The target, an IPExxxVDY family protein from Flavobacteriales: MAKVKHYTLDEIVEDDFSLIAIHSSCEGYYLAFLLNSHCKSSFVQSKNSKVSKQQMDYPFESYEWIDPINGIEIRIISNKHLIFQDENQKGSSLFDLPKTKELYLVKDLKDVDYIIKIKTGIETQLLLDKMESIVQISYRYLIDQSQLNLDLIKT

The starting design, a 94-residue minibinder: MDILFELLELPDEEIQKINDILDKASEENKDDPEAQEKIKKLKELLEMVVEVKKDPAQGPFLLIYALKHGFISKEKAEKLKPVFDKEIEEEKKQ

This is the structural model for those sequences.
Amino acid sequence: MAKVKHYTLDEIVEDDFSLIAIHSSCEGYYLAFLLNSHCKSSFVQSKNSKVSKQQMDYPFESYEWIDPINGIEIRIISNKHLIFQDENQKGSSLFDLPKTKELYLVKDLKDVDYIIKIKTGIETQLLLDKMESIVQISYRYLIDQSQLNLDLIKT
Amino acid sequence: MDILFELLELPDEEIQKINDILDKASEENKDDPEAQEKIKKLKELLEMVVEVKKDPAQGPFLLIYALKHGFISKEKAEKLKPVFDKEIEEEKKQ
């Protein structure tokens, strides 16, 4: 009878993940490459890297390491996405440059370049320690999730 | 201009000799920021080439890097992409 209260694991596990903040000037593809080389990971570019908000999809650049056999699910997600707002370009003055709006995956951490979401598969501190050899990462830390708006990450 | 193909054919020992030459060039040009940036990008390319030989699954990241920094033409990158895709598929069958 206790197994009759079986909850779907996906719905329960959504809030059970670790987040690493990454400060780096690298492009995302190069950061993913460096992680694969230094940390023995297998990140590839994600085919479905869109985040939906207010009926609009915002494609935060992302890379994924998913290995169901070994129980690994980890993503690298850009914390920033630029939107070019050119709806009002017609009739604008000569000095109206393309307007840009910055969207953040985690708005409270605007200075963070990338976020690594560890859903399962590797101890967070182990991955942090392996990143020490990557000189292109200027700063990295485990994110304290309490007090943060994580709505865009919990999908 | 399309040095990526030549680098992919070189043994790792020859790539290391190029890397050593770049280290000396970096020391000789330490006060030239433009030279330092060019040397940095070429050293990064060499590192990626060595790693892609060990792990062809990293090939797409190498191609993006080489295209962006002018180490391969778009025409040749389009020819090389299927080669990496084929090698990845052959590894999965083994």

The site on the target comprises a helical stretch bearing Tyr29, Tyr30, Ala32, Phe33, Asn36 and Ser37, along with loop residues Glu27 and Ser42 to Gln45, and Tyr63 on a strand. The binder meets it with Glu44, Met48 and Glu51 from helix 3, and Gln58, Phe61, Ile64, Tyr65 and Lys68 from helix 4. All structures and binding outcomes here are computed predictions, not measurements. Each variant is made from, and compared with, the best design so far, called the parent.

With asparagine in place of Gln58 and glutamine in place of Ile64, the binder is predicted to bind more tightly. The shorter Asn58 still touches target Phe33 and hydrogen-bonds to Asn36, but gives up bonds to Ser37 and the Phe33 backbone. Gln64 rests on target Tyr29, as isoleucine does. Elsewhere, binder Glu47 reaches target Phe33, binder Asp55 hydrogen-bonds to target Ser42, and binder Lys68 leaves Tyr29. Neither substitution can be credited alone, and both pass into the new parent.

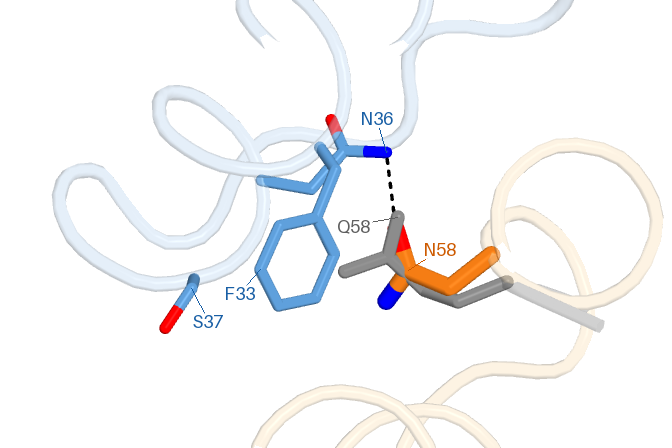
Asparagine in place of Gln58 beside target Phe33, Asn36 and Ser37, with the old side chain gray, the new one orange and target residues blue. The close-ups each come from a single predicted structure, whose polar contacts are dashed; only those that persist from model to model count as bonds in the text.

The variant with glutamine in place of Glu47 and valine in place of Phe61, set against the parent, is a far weaker binder in the prediction. Phe61 nestles among target Tyr29, Ala32, Phe33, Phe43, Val44 and Tyr63, whereas valine reaches only Phe33 and Val44. Gln47 trades target Phe33 for a hydrogen bond to Tyr30, and the binder shifts on the site. An underfilled pocket is a likely cause, though the two substitutions are not separated.

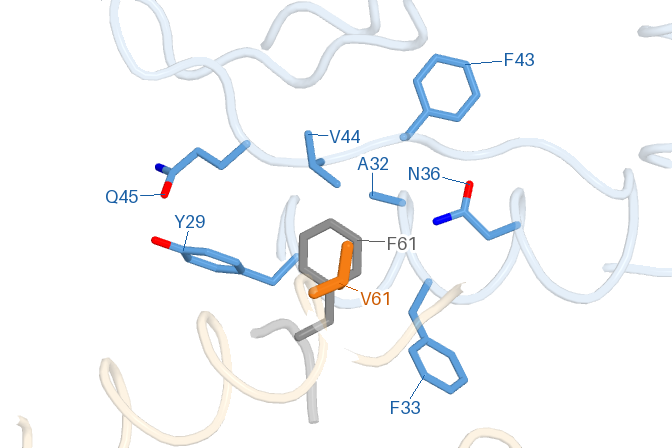
Valine in place of Phe61, among target Tyr29, Ala32, Phe33, Phe43 and Val44.

Next is the binder carrying valine in place of Met48 and tyrosine in place of Ala57, which is predicted to fall far short of the parent. In the parent, Met48 lies against target Tyr30 and Phe33, and Ala57 against target Ser42. Flexible methionine fits well against aromatic rings, and a short, branched valine may not reach them. The variant cannot be placed reliably on the target, so this remains conjecture.

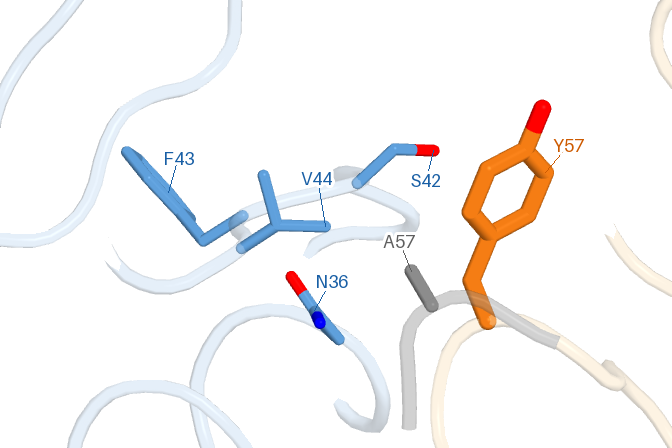
Tyrosine in place of Ala57, near target Asn36, Ser42, Phe43 and Val44.

Once aspartate stands in place of Glu47 and histidine in place of Glu51, modelled binding is much looser. The shorter Asp47 only grazes target Tyr30 and Phe33, while His51 keeps glutamate's contacts with target Phe33 and Ser37. Binder Asp55 loses its bond to Ser42. Reduced cover of Phe33 may contribute, but these modest changes do not fully explain the drop.

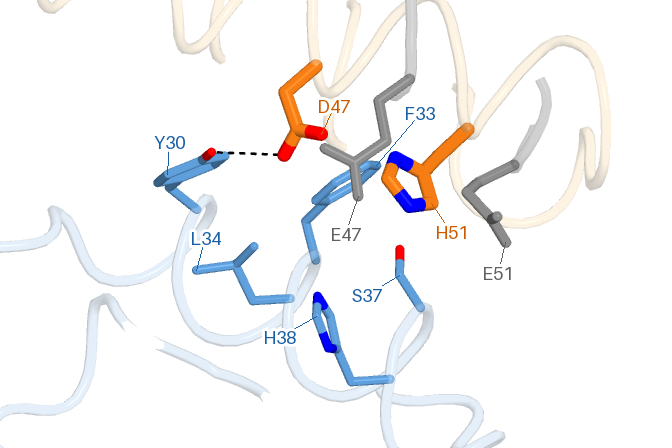
Histidine in place of Glu51 and aspartate in place of Glu47, facing target Tyr30, Phe33 and Ser37.

Aspartate in place of Glu47, now with methionine in place of Glu51, gives a far weaker predicted binder than the parent. Both glutamates touch target Phe33 in the parent, but the variant yields no dependable structure for comparison. Aspartate at 47 is common to this loss and the previous one, which makes it a suspect without isolating it.

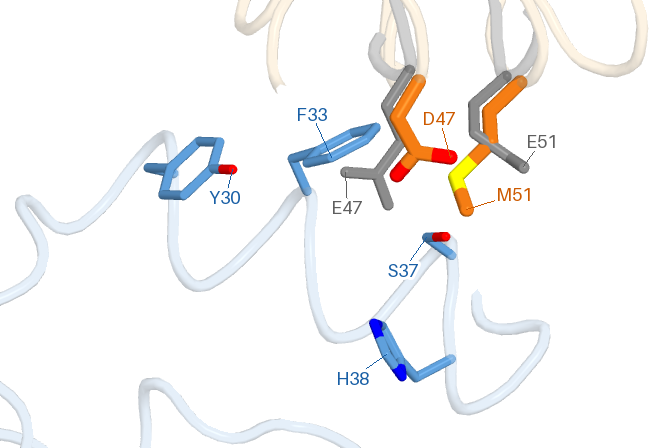
Methionine in place of Glu51 and aspartate in place of Glu47, overlaid on the parent's pose near target Tyr30, Phe33 and Ser37.

A binder carrying tyrosine in place of Ala57 and leucine in place of Glu89 is computed to underperform the parent by a wide margin. Tyr57 touches target Ser42 and Val44 and hydrogen-bonds to the Ser42 backbone. On helix 5, Glu89 only brushes target Lys47, and leucine finds no lasting partner. Other contacts rearrange: binder Glu47 gains a bond to target Tyr30, for example, while binder Tyr65 leaves that ring. Both variants containing Tyr57 fare badly, so its ring may be too bulky here despite the added contacts.

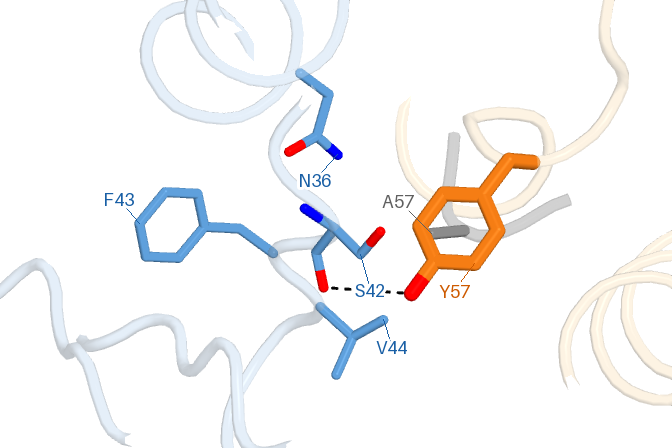
Tyrosine in place of Ala57, beside target Asn36 and Ser42 to Val44.

With aspartate in place of Glu51 and nothing else changed, the binder is predicted to hold the target much more loosely. Asp51 still touches target Phe33 and now hydrogen-bonds to Ser37. Binder Asn58 gains packing against target Asn36, and binder Asp55 loses its bond to Ser42. Shortening this side chain is costly in this parent, but the contacts do not show clearly why.

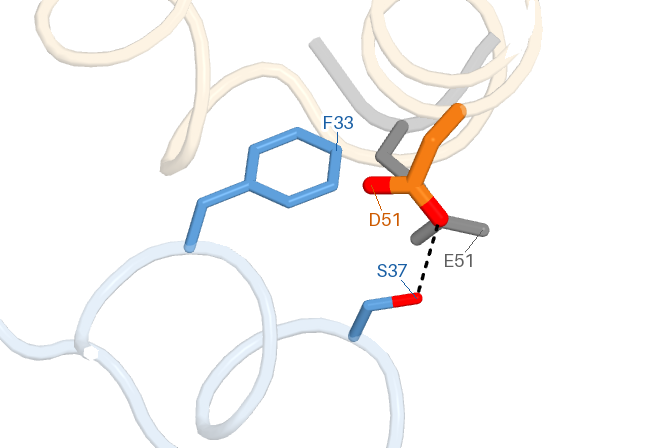
Aspartate in place of Glu51, beside target Phe33 and Ser37.

The variant with phenylalanine in place of Asn58 and isoleucine in place of Gln64 is a much weaker computed binder than the parent. Phe58 lies across target Phe33, Asn36 and Ser37 but cannot supply the hydrogen bond to Asn36. Ile64 stays on target Tyr29. Binder Phe61 loses target Phe43 and Val44, which suggests that a large neighbor at 58 disturbs its seating.

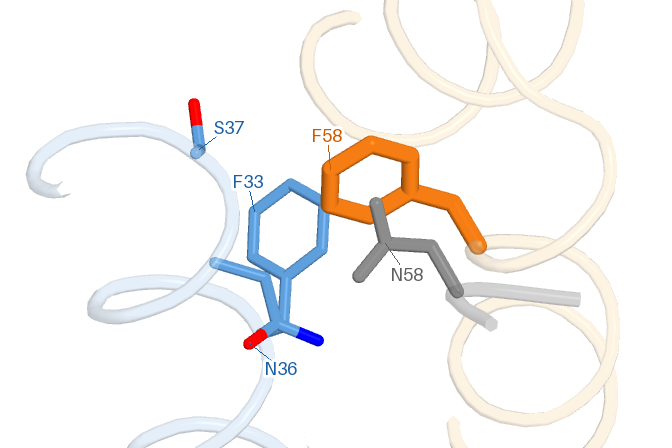
Phenylalanine in place of Asn58, against target Phe33, Asn36 and Ser37.

Consider next tyrosine in place of Met48 and phenylalanine in place of Gln64, a pair predicted to leave the binder far behind the parent. The original residues contact the target's aromatic rings, Met48 at Tyr30 and Phe33 and Gln64 at Tyr29. Two more rigid rings may crowd this surface, but no trustworthy bound arrangement emerges to confirm it.

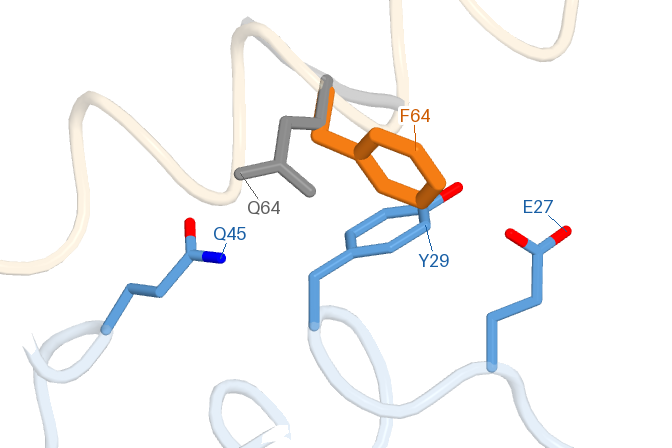
Phenylalanine in place of Gln64, overlaid on the parent's pose near target Glu27, Tyr29 and Gln45.

With lysine in place of Asp55 and serine in place of Ala57, the binder is expected to bind about as before. Lys55, in a loop, keeps the hydrogen bond to target Ser42 and packs against Ser41 and Ser42. Ser57 touches Ser42 as alanine does. A neutral serine can partner either charge, which may be why the reversal is tolerated. The parent is retained.

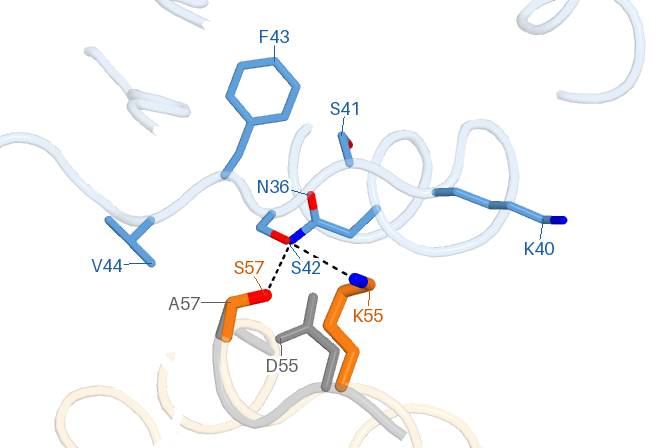
Serine in place of Ala57 and lysine in place of Asp55, along target Lys40 to Val44.

Arginine in place of Phe61, together with tryptophan in place of Glu89, makes a far weaker predicted binder than the parent. The variant has no convincing placement on the target. Since binder position 89 is peripheral, the likelier cause is a charged side chain in the largely nonpolar pocket that Phe61 fills.

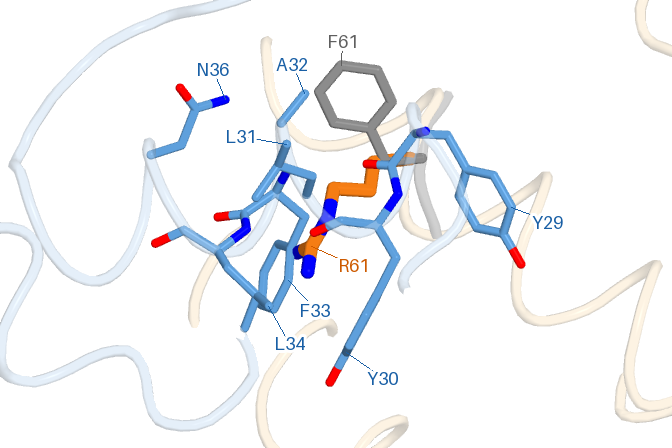
Arginine in place of Phe61, overlaid on the parent's pose near target Tyr29, Ala32 and Phe33.

The binder carrying glutamine in place of Asn58 and glutamate in place of Gln64 greatly underperforms the parent in modelled binding. Gln58 recovers its hydrogen bonds to target Ser37 and the Phe33 backbone, and Glu64 stays on target Tyr29. However, binder Glu47 loses Phe33 and binder Asp55 loses Ser42. A negative charge at 64 may sit poorly in the neighborhood of target Glu27, although its effect is not isolated.

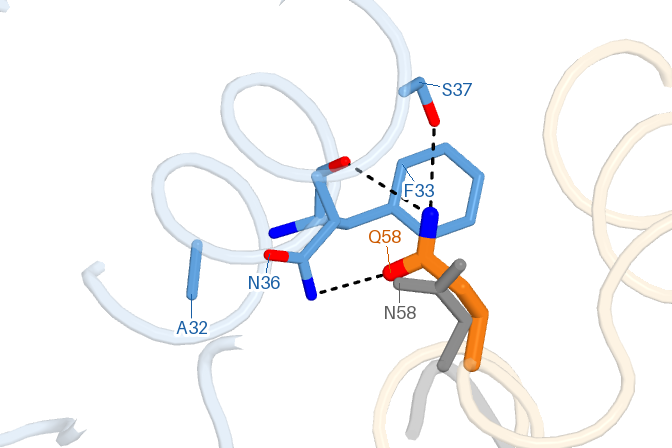
Glutamine in place of Asn58, beside target Ala32, Phe33, Asn36 and Ser37.

Once leucine is put in place of Glu47 and isoleucine in place of Ala57, predicted binding tightens. Leu47 gives target Phe33 a nonpolar neighbor instead of a charged one, and Ile57 extends from target Ser42 to Val44. Better hydrophobic packing at either spot could account for the gain. Binder Asp55 again loses its bond to Ser42, so that bond appears dispensable. This variant becomes the parent.

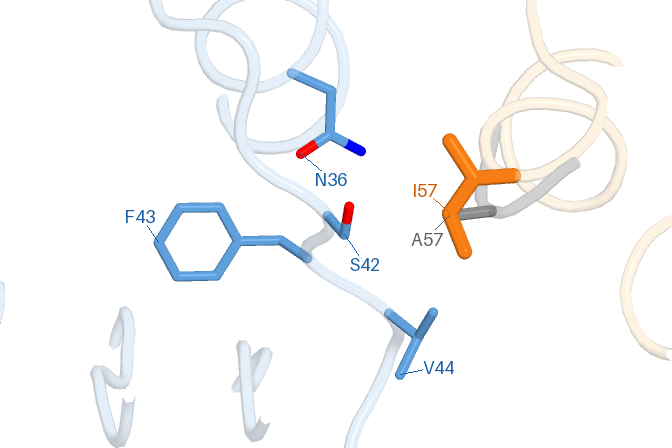
Isoleucine in place of Ala57, near target Asn36, Ser42, Phe43 and Val44.

Set against this parent, the variant with glutamine in place of Glu51 and tyrosine in place of Phe61 is a weaker predicted binder. Gln51 preserves the contacts with target Phe33 and Ser37. Tyr61 hydrogen-bonds to the backbone of target Phe43 and Gln45 but no longer packs against Phe43 and Val44, and binder Glu44 leaves target Tyr30. The new bonds may not repay the lost packing and the cost of burying a hydroxyl.

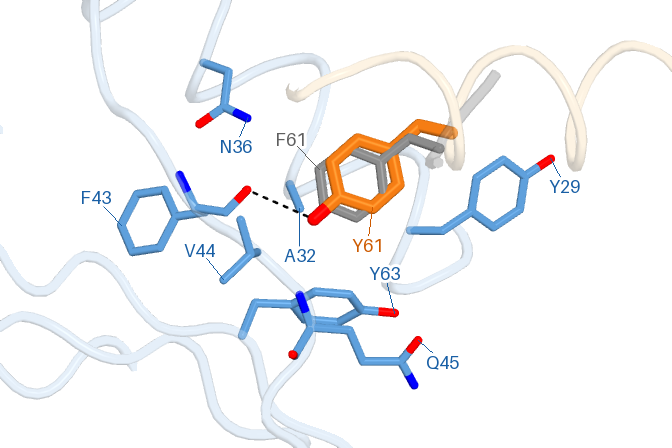
Tyrosine in place of Phe61, among target Tyr29, Ala32, Phe43, Val44, Gln45 and Tyr63.

Now take the binder carrying histidine in place of Tyr65, which is predicted to outperform the parent. Tyrosine leans on target Tyr29 and Tyr30, whereas the smaller histidine touches only Tyr29 and adds a hydrogen bond to it. The gain belongs to this one substitution, plausibly because imidazole offers both a flat ring and a polar partner for the target tyrosine. His65 is carried forward.

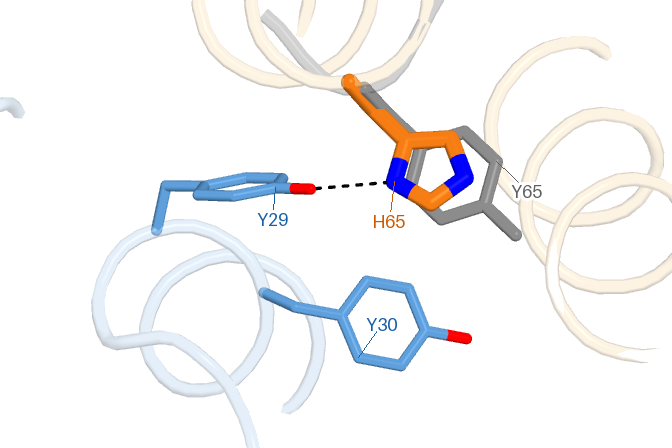
Histidine in place of Tyr65, beside target Tyr29 and Tyr30.

With lysine in place of Glu51, computed binding stays about the same. Lys51 keeps target Phe33 and lets go of Ser37. The tolerated charge reversal suggests that the hydrocarbon stem matters more here than the charged tip. The parent is unchanged.

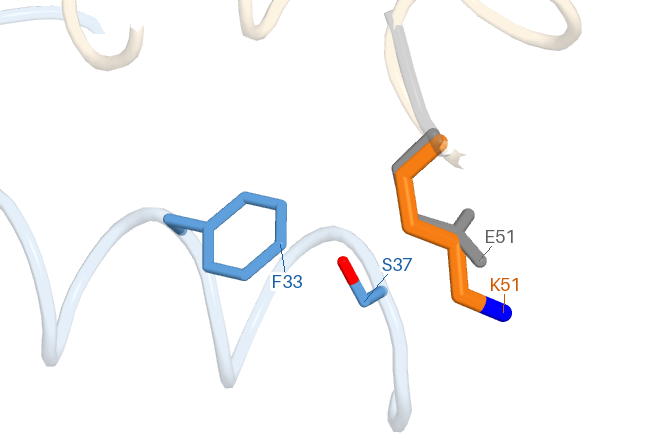
Lysine in place of Glu51, beside target Phe33 and Ser37.

The variant with aspartate in place of Glu51 and glutamine in place of Asn58 is predicted to be roughly equivalent to the parent, and is not kept. Asp51 touches target Phe33 but not Ser37, while Gln58 adds a bond to the Phe33 backbone and packing against Asn36. Aspartate at 51 is very costly alone in the earlier parent, so either Gln58 compensates or the substitutions adopted since make the position more forgiving.

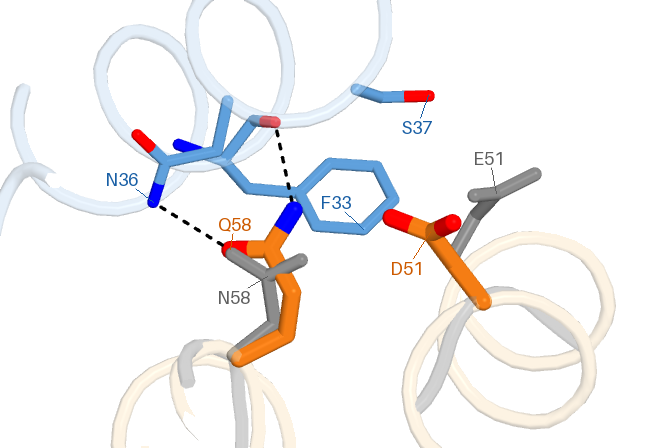
Glutamine in place of Asn58 and aspartate in place of Glu51, facing target Phe33, Asn36 and Ser37.

The best design overall carries Leu47, Ile57, Asn58, Gln64 and His65. Its interface is modelled with confidence, and it is predicted to bind far better than the starting design.

Its sequence: MDILFELLELPDEEIQKINDILDKASEENKDDPEAQEKIKKLKELLLMVVEVKKDPINGPFLLQHALKHGFISKEKAEKLKPVFDKEIEEEKKQ

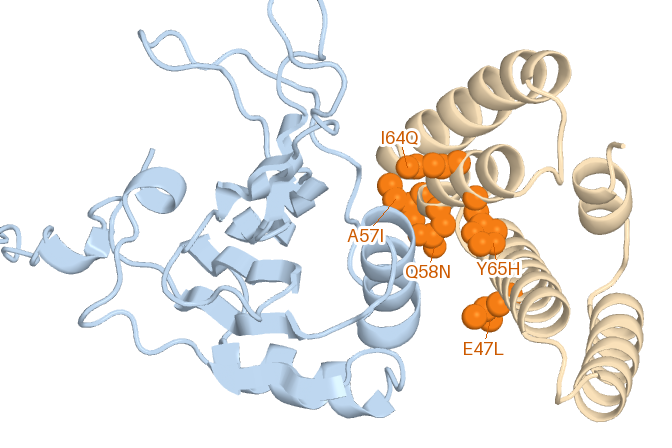
The final complex, with the target pale blue, the binder pale orange and side chains that differ from the start as orange spheres.

For this target, the predictions favor a binder that covers target Tyr29, Tyr30 and Phe33 with well-fitted side chains from helices 3 and 4. Phenylalanine at binder position 61 appears to be the anchor, since variants with a smaller, charged or hydroxyl-bearing replacement all lose ground, though each carries a second substitution. Around it, they favor methionine at 48 and the aliphatic pair of leucine at 47 and isoleucine at 57, against target Phe33 and Val44 respectively.

The favored polar residues are the neutral amides Asn58 and Gln64, adopted together, and His65, which hydrogen-bonds to target Tyr29. Binder Glu44 on target Tyr30 and the salt bridge from binder Lys68 to target Glu27 are retained but untested. Positions 51 and 55 accept either charge in the settings tried. The predictions discourage new aromatic rings at 48, 57, 58 and 64, valine at 48, aspartate at 47 and glutamate at 64, all on the evidence of paired substitutions. Aspartate at 51 is also a risk, with a cost that depends on the residues around it.